A helical glutamate, set beside a patch of proline, leucines and methionine, marks this site on the siderophore-iron reductase FhuF from Alphaproteobacteria. The binder is a 117-residue nanobody, numbered sequentially along its chain. Nothing here is measured in the lab: structures and effects alike are computed predictions.

Target sequence: MIAALAPLFRGPLAPYAEALRLQADATARPGSDLTDPDFLTSQMTLFSRRFAQPERRAVASLWMKHHVSAVLTPVLAANLLLGRQMPVALEEIDVLPGPKGIAEALILPQDGTPVSRADPFARFSPLLEGHVAPLVKAVAKASGIAPKVLWSNVGNWFDGLTGEAEAMGAEGVGDARALLALERAPDGTRNPVFAAVRHTAEGRKRRVCCLRYLIPELDLCDTCPLPDPARP

Starting nanobody: QVQLQESGGGLVQPGGSLRLSCAASGFDLISPPHRWYRQAPGEEREFVAFISLFGIRKNYADSVKGRFTISRDNGKNTLYLQMNSLKPEDTAVYFCVARDLGDENSWGQGTQVTVSS

Predicted starting complex, target first:
Amino acid sequence: MIAALAPLFRGPLAPYAEALRLQADATARPGSDLTDPDFLTSQMTLFSRRFAQPERRAVASLWMKHHVSAVLTPVLAANLLLGRQMPVALEEIDVLPGPKGIAEALILPQDGTPVSRADPFARFSPLLEGHVAPLVKAVAKASGIAPKVLWSNVGNWFDGLTGEAEAMGAEGVGDARALLALERAPDGTRNPVFAAVRHTAEGRKRRVCCLRYLIPELDLCDTCPLPDPARP
Amino acid sequence: QVQLQESGGGLVQPGGSLRLSCAASGFDLISPPHRWYRQAPGEEREFVAFISLFGIRKNYADSVKGRFTISRDNGKNTLYLQMNSLKPEDTAVYFCVARDLGDENSWGQGTQVTVSS
């Protein structure tokens, strides 16, 4: 557990207390291995063994969702709740692989710095540009899934955590909401998480399907845009 | 595999109270338990209550609002349902839900709640 993040782990994120570490581990891999086709495919293959009828694109979609949820949740929470920028660029970290193909932990070079408040993109750039974007590209190439599906998983996760942080009165919520509302970055590039989730009377609905329905034994996701009369 | 164990059910008179617990464990557990459902004999399973990852956002079925309170001890992966002002219509088997690494909802075996005079 990183001591600077202790306030998060004494509270709602207690299950994530060991997802971010500073101590080297002999079994860890360079973070750039997450973009290596052989390593990435091996991890998604391990993950897929839990499905009776795996489907390549759905496996990739769920793999990305679980990677982000498992090891990036405390990163975004530190940003929103503590104003702390964690150093998670793939080139700067090691990754500790888990036995089921999802990363167990990220091993960081240091315990974080104050977030940038220059603009919403600068605030979240080390997370989104340093970690998420290269991983999205690698997973899409390895699986044939459209990158927009993976970015929709990220956007849904980002929107969900922002809502949790908003209920706590977190300082970072304004920048997070602005990020989700801005179509383009200051340099003119498209924002891949722009408007990822619609907030409706029936709840949160993501714009792009996560493709989990391609694995027949799975129910639809909680924010699925597809009709499901069995949902409450 | 995720293991869910509900407890705290029983027989209670109308107007009474019960507190249900759901202990979750397992190698594949990604997120803490987050929902209660119930099922009366011959009926479909229905939503009762939801608690968010941070535990701040809570939603309830209309039929239980103001009477039931969901809570969670994240340090123990234990979900609770405090049920007050119980009515005969609350008679059902109550189930909790957690999510595993395969992104499947895992259901417990349930605990029986019977509200009868």

That glutamate is the target's E164. At the start, CDR2 hydrogen-bonds to it through S52 and the backbone at L53 and F54, while the F54 ring lies in the neighbouring patch. In CDR3, D103 forms salt bridges with the target's K65 and R212, and the nanobody's R35 and R99 pair with target D222. Each mutant is compared with the template, the best design so far, and every substitution is in the nanobody.

If we introduce R57Y/G102R, we can expect steady binding. In CDR2, R57 only grazes target E164 and A167, whereas the tyrosine rests against G160, G163 and R204. In CDR3, the new arginine meets target I102 and makes a backbone hydrogen bond to R50. The pose shifts and the bridge from R99 to target D222 opens, so gains and losses may cancel. The template stays.

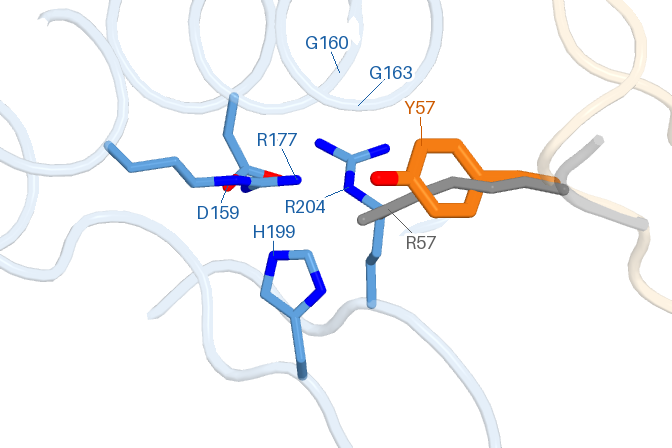
R57Y, with the old binder laid onto the new pose, shows the old side chain in gray, the new in orange and target residues including G160, G163 and R204 in blue. In every panel, a dashed line is a polar contact in that particular model; some don't hold up in repeat predictions, and the text doesn't count them.

In the event of L53Y, predicted affinity decreases. The leucine holds target E164 through a backbone hydrogen bond, but with tyrosine the nanobody cannot be placed reliably. The ring may be too bulky here, though there are no new contacts to check that against. We keep leucine.

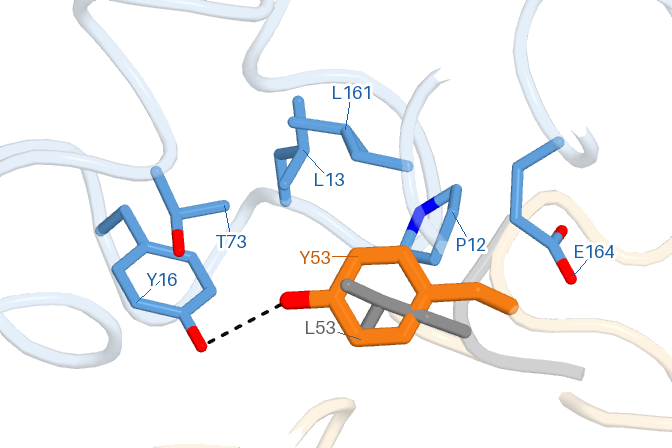
L53Y is shown with target P12, L13, Y16 and E164.

The sequence containing E104I is predicted to bind with unchanged tightness. This CDR3 glutamate lies against target L218, close to the like charge of E217. Isoleucine removes that repulsion but hardly reaches either residue, plausibly an even trade, and it is not adopted.

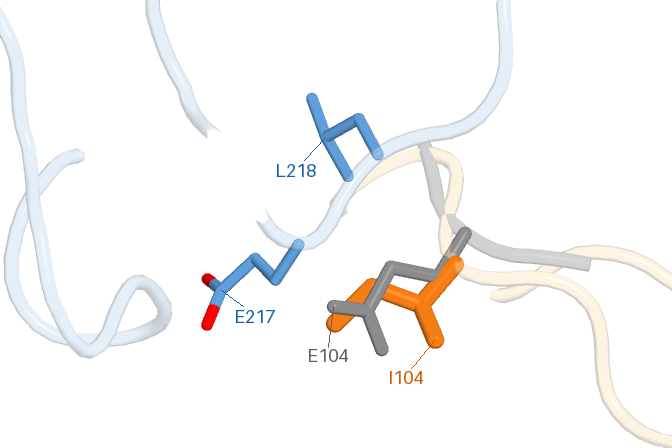
E104I is shown beside target E217 and L218.

If we introduce I56A, the prediction is tighter binding. The isoleucine leans on target A167 and M168; alanine instead sits against E164, and the backbone at both G55 and A56 now hydrogen-bonds to that glutamate. A smaller side chain seems to let CDR2 close around the carboxylate, outweighing the loss of R99's bridge to target D222. This becomes the template.

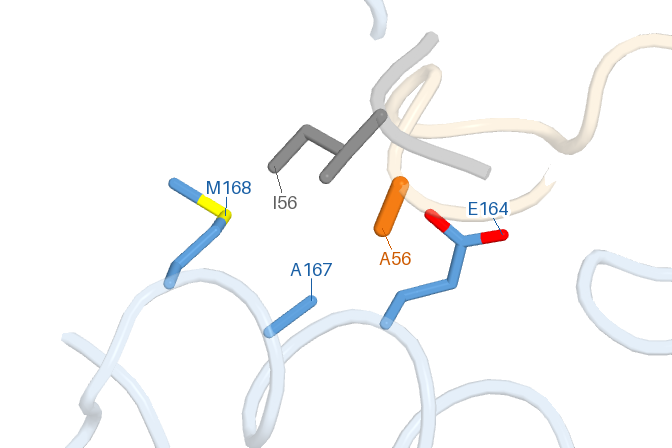
I56A is shown with target E164, A167 and M168.

With L53F/G102A, computed affinity falls. In the template, L53 has its backbone bond to target E164 and G102 makes only glancing contacts; the mutant has no trustworthy pose to compare. The resemblance to L53Y casts suspicion on the ring at 53, but the alanine cannot be cleared. Neither is kept.

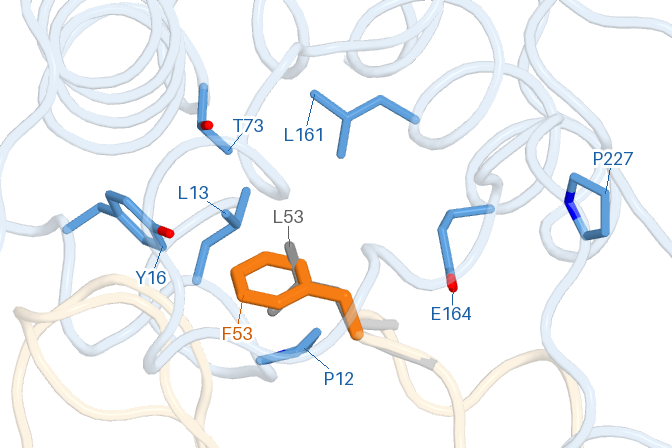
L53F is shown among target P12, L13, Y16 and E164.

The sequence containing S52T/L101G is expected to bind about as tightly as the template. Threonine preserves serine's hydrogen bond to target E164 and adds some packing there. Glycine retains the backbone bond to target H66 and adds one to R50. As the pose moves, R99 regains target D222, but A56 loses its bond to the glutamate. The template is unchanged.

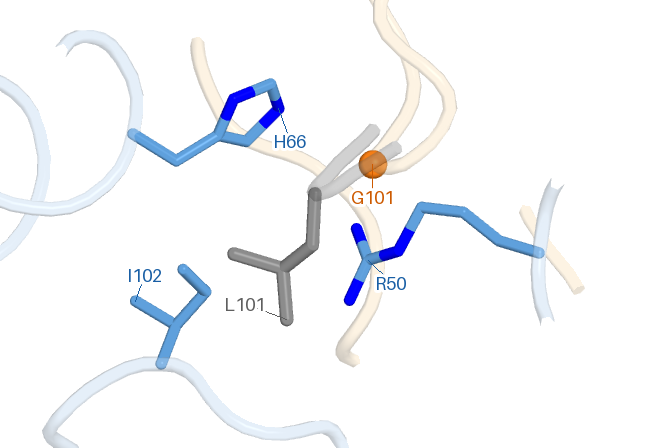
L101G is shown with target R50, H66 and I102.

If we introduce G102Y, modelled binding holds steady. Glycine merely skims target F47, R50, F51 and H66, while tyrosine settles against the first three. Nearby, L101 gains contact with target K100, and D103 gains packing on target R212 but loses a hydrogen bond to H66. Filling this space does not automatically help, and glycine stays in the template.

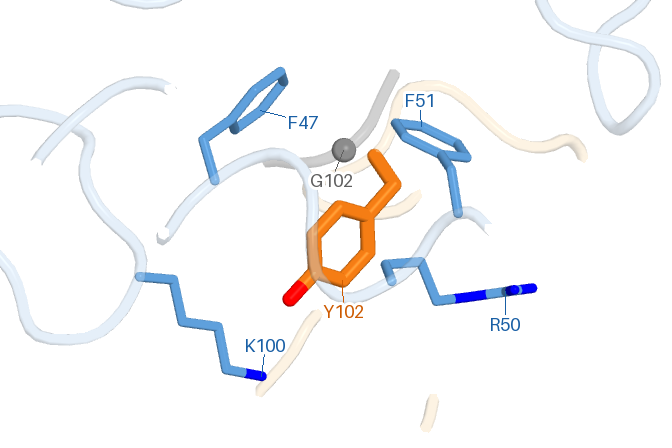
G102Y is shown with target F47, R50, F51 and K100.

In the event of F54L/G102W, affinity is predicted to increase. Leucine keeps the backbone bond to target E164 and most of phenylalanine's contacts, including P12, L13, L161 and M168, giving up L81. Tryptophan covers target F47, R50, F51 and K100 and hydrogen-bonds to the F47 backbone. That bond, which tyrosine does not make, is an attractive explanation, but the two substitutions arrive together and neither can take the credit alone. Both enter the template.

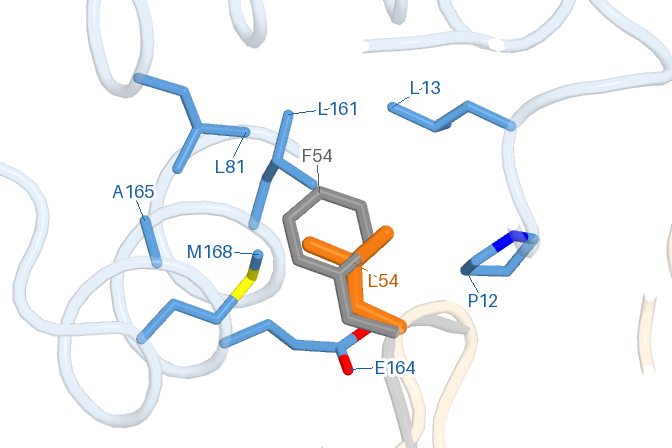
F54L is shown among target P12, L13, L81, L161, E164 and M168.

The sequence containing L53V/D103Y is predicted to bind more loosely. Valine maintains the backbone bond to target E164. Tyrosine, however, exchanges the aspartate's salt bridges with target K65 and R212 for a contact with R50, and neighbouring W102 loses its bond to target F47 and its packing against F51. The visible damage is in CDR3, although valine may contribute. The pair is dropped.

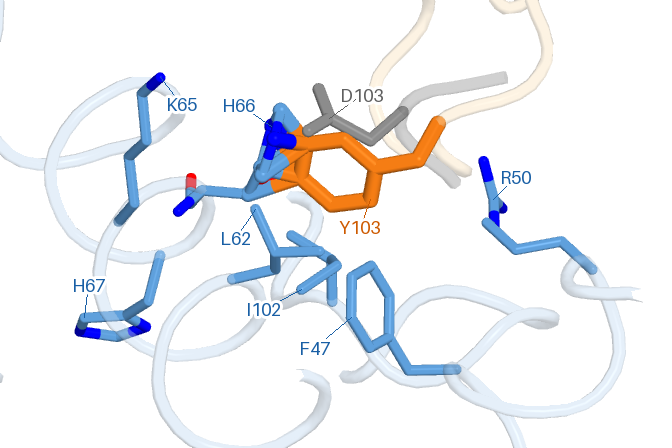
D103Y, with the old binder laid onto the new pose, is shown near target R50, L62, K65 and H66.

If we introduce E104I into the present template, we can expect tighter binding. Here the glutamate forms a salt bridge with target R50, and isoleucine replaces it with packing against R50, F51 and E217. In the starting sequence the same side chain finds almost nothing to touch, so the intervening substitutions have presumably changed how this loop sits. This time it is carried forward.

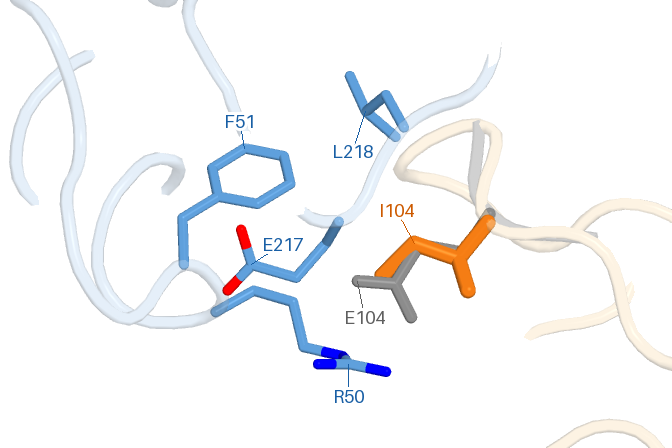
E104I is shown with target R50, F51, E217 and L218.

With R57N, predicted affinity stays put. Asparagine takes a positive charge away from target R204, but only brushes G163 and E164. Given the neutral result of the mutant carrying tyrosine here, position 57 appears to contribute little. The template retains arginine.

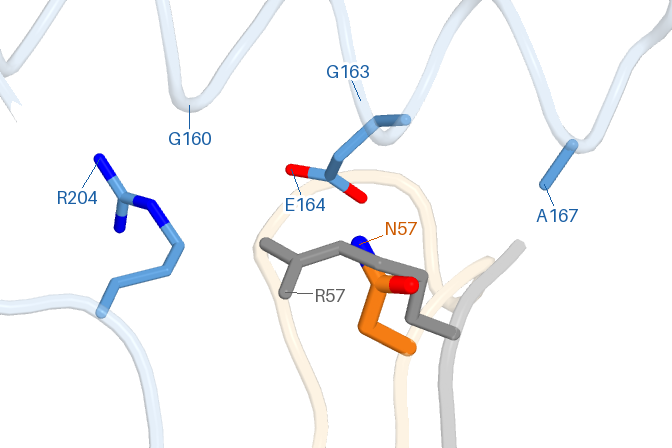
R57N is shown near target G163, E164 and R204.

The sequence containing G55P is modelled as binding more loosely. Proline touches target P12, but glycine's backbone hydrogen bond to E164 disappears, as does the one from the nanobody's L53. Proline has no amide hydrogen to donate and restricts the backbone, which probably spoils the loop's fit around the carboxylate. Glycine stays.

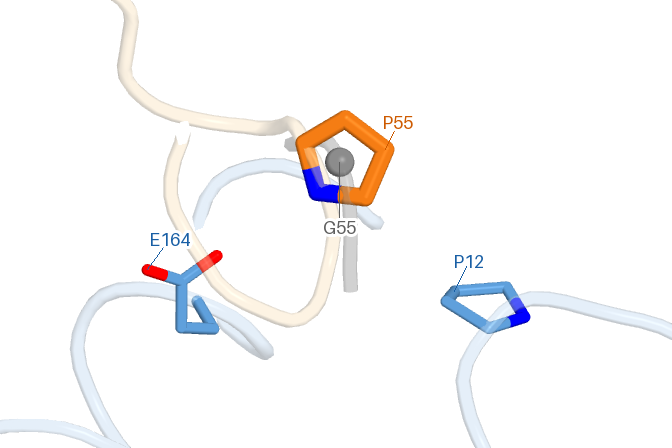
G55P is shown with target P12 and E164.

If we introduce L54M/L101F, computed binding tightens. Methionine occupies the same patch as leucine, reaching target M168 in place of L161. At 101, phenylalanine keeps the contacts with target K100 and I102 and the backbone bond to H66, and extends to F47. R99 also picks up a salt bridge with target D219. Better nonpolar packing at either position could be responsible, and both substitutions join the template.

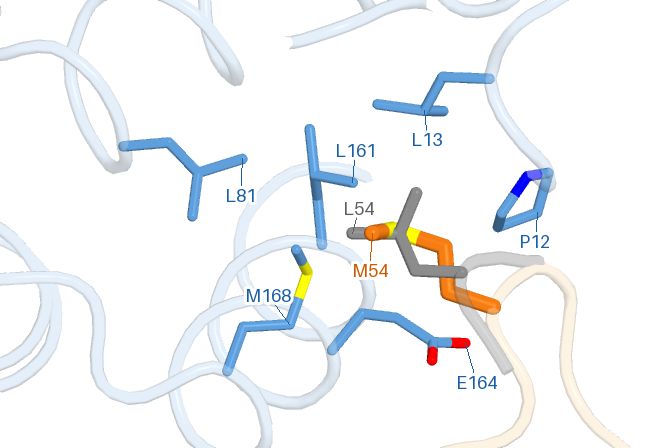
L54M is shown among target P12, L13, L161, E164 and M168.

In the event of M54L/D103F, affinity is expected to stay about level. Leucine returns to target L161 and leaves M168. Phenylalanine gives up the salt bridges with target K65 and R212 but lies against L62, K65 and H66, remaining where the aspartate sits, unlike the earlier tyrosine. Packing may therefore compensate for charge pairing here, though the change at 54 blurs the comparison. The template stands.

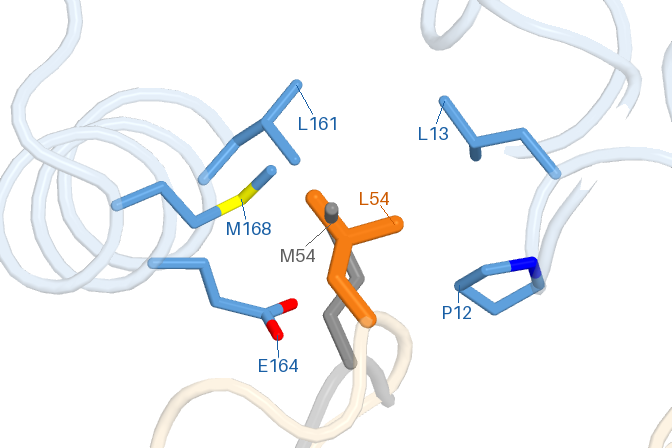
M54L is shown with target P12, L13, L161, E164 and M168.

The best design overall is thus F54M/I56A/L101F/G102W/E104I. It is predicted to bind far better than the starting nanobody, with moderate confidence in the modelled interface.

Final nanobody: QVQLQESGGGLVQPGGSLRLSCAASGFDLISPPHRWYRQAPGEEREFVAFISLMGARKNYADSVKGRFTISRDNGKNTLYLQMNSLKPEDTAVYFCVARDFWDINSWGQGTQVTVSS

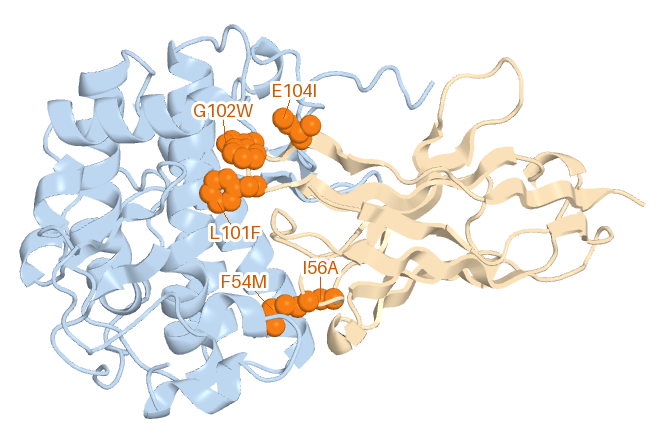
The whole final complex has the target in pale blue and the nanobody in pale orange, with side chains that differ from the start as orange spheres.

The predictions favor a binder whose CDR2 wraps target E164 in hydrogen bonds, from a hydroxyl at 52 and the backbone of 53 through 56. That goes with leucine at 53, glycine at 55 and a small alanine at 56, while a hydrophobic residue at 54, methionine or leucine, covers the target's P12 and L13. Aromatic rings at 53 and proline at 55 are best avoided, and 57 seems permissive.

In CDR3, the predictions favor phenylalanine at 101, tryptophan at 102 and isoleucine at 104, spread over the target's F47, R50, F51 and K100, with the isoleucine's benefit depending on the surrounding sequence. Aspartate at 103 complements target K65 and R212; phenylalanine appears tolerable there, while tyrosine is suspect. The nanobody's R35 and R99, never varied here, complete the modelled interface by offering positive charge to the target's acidic loop at D219 and D222.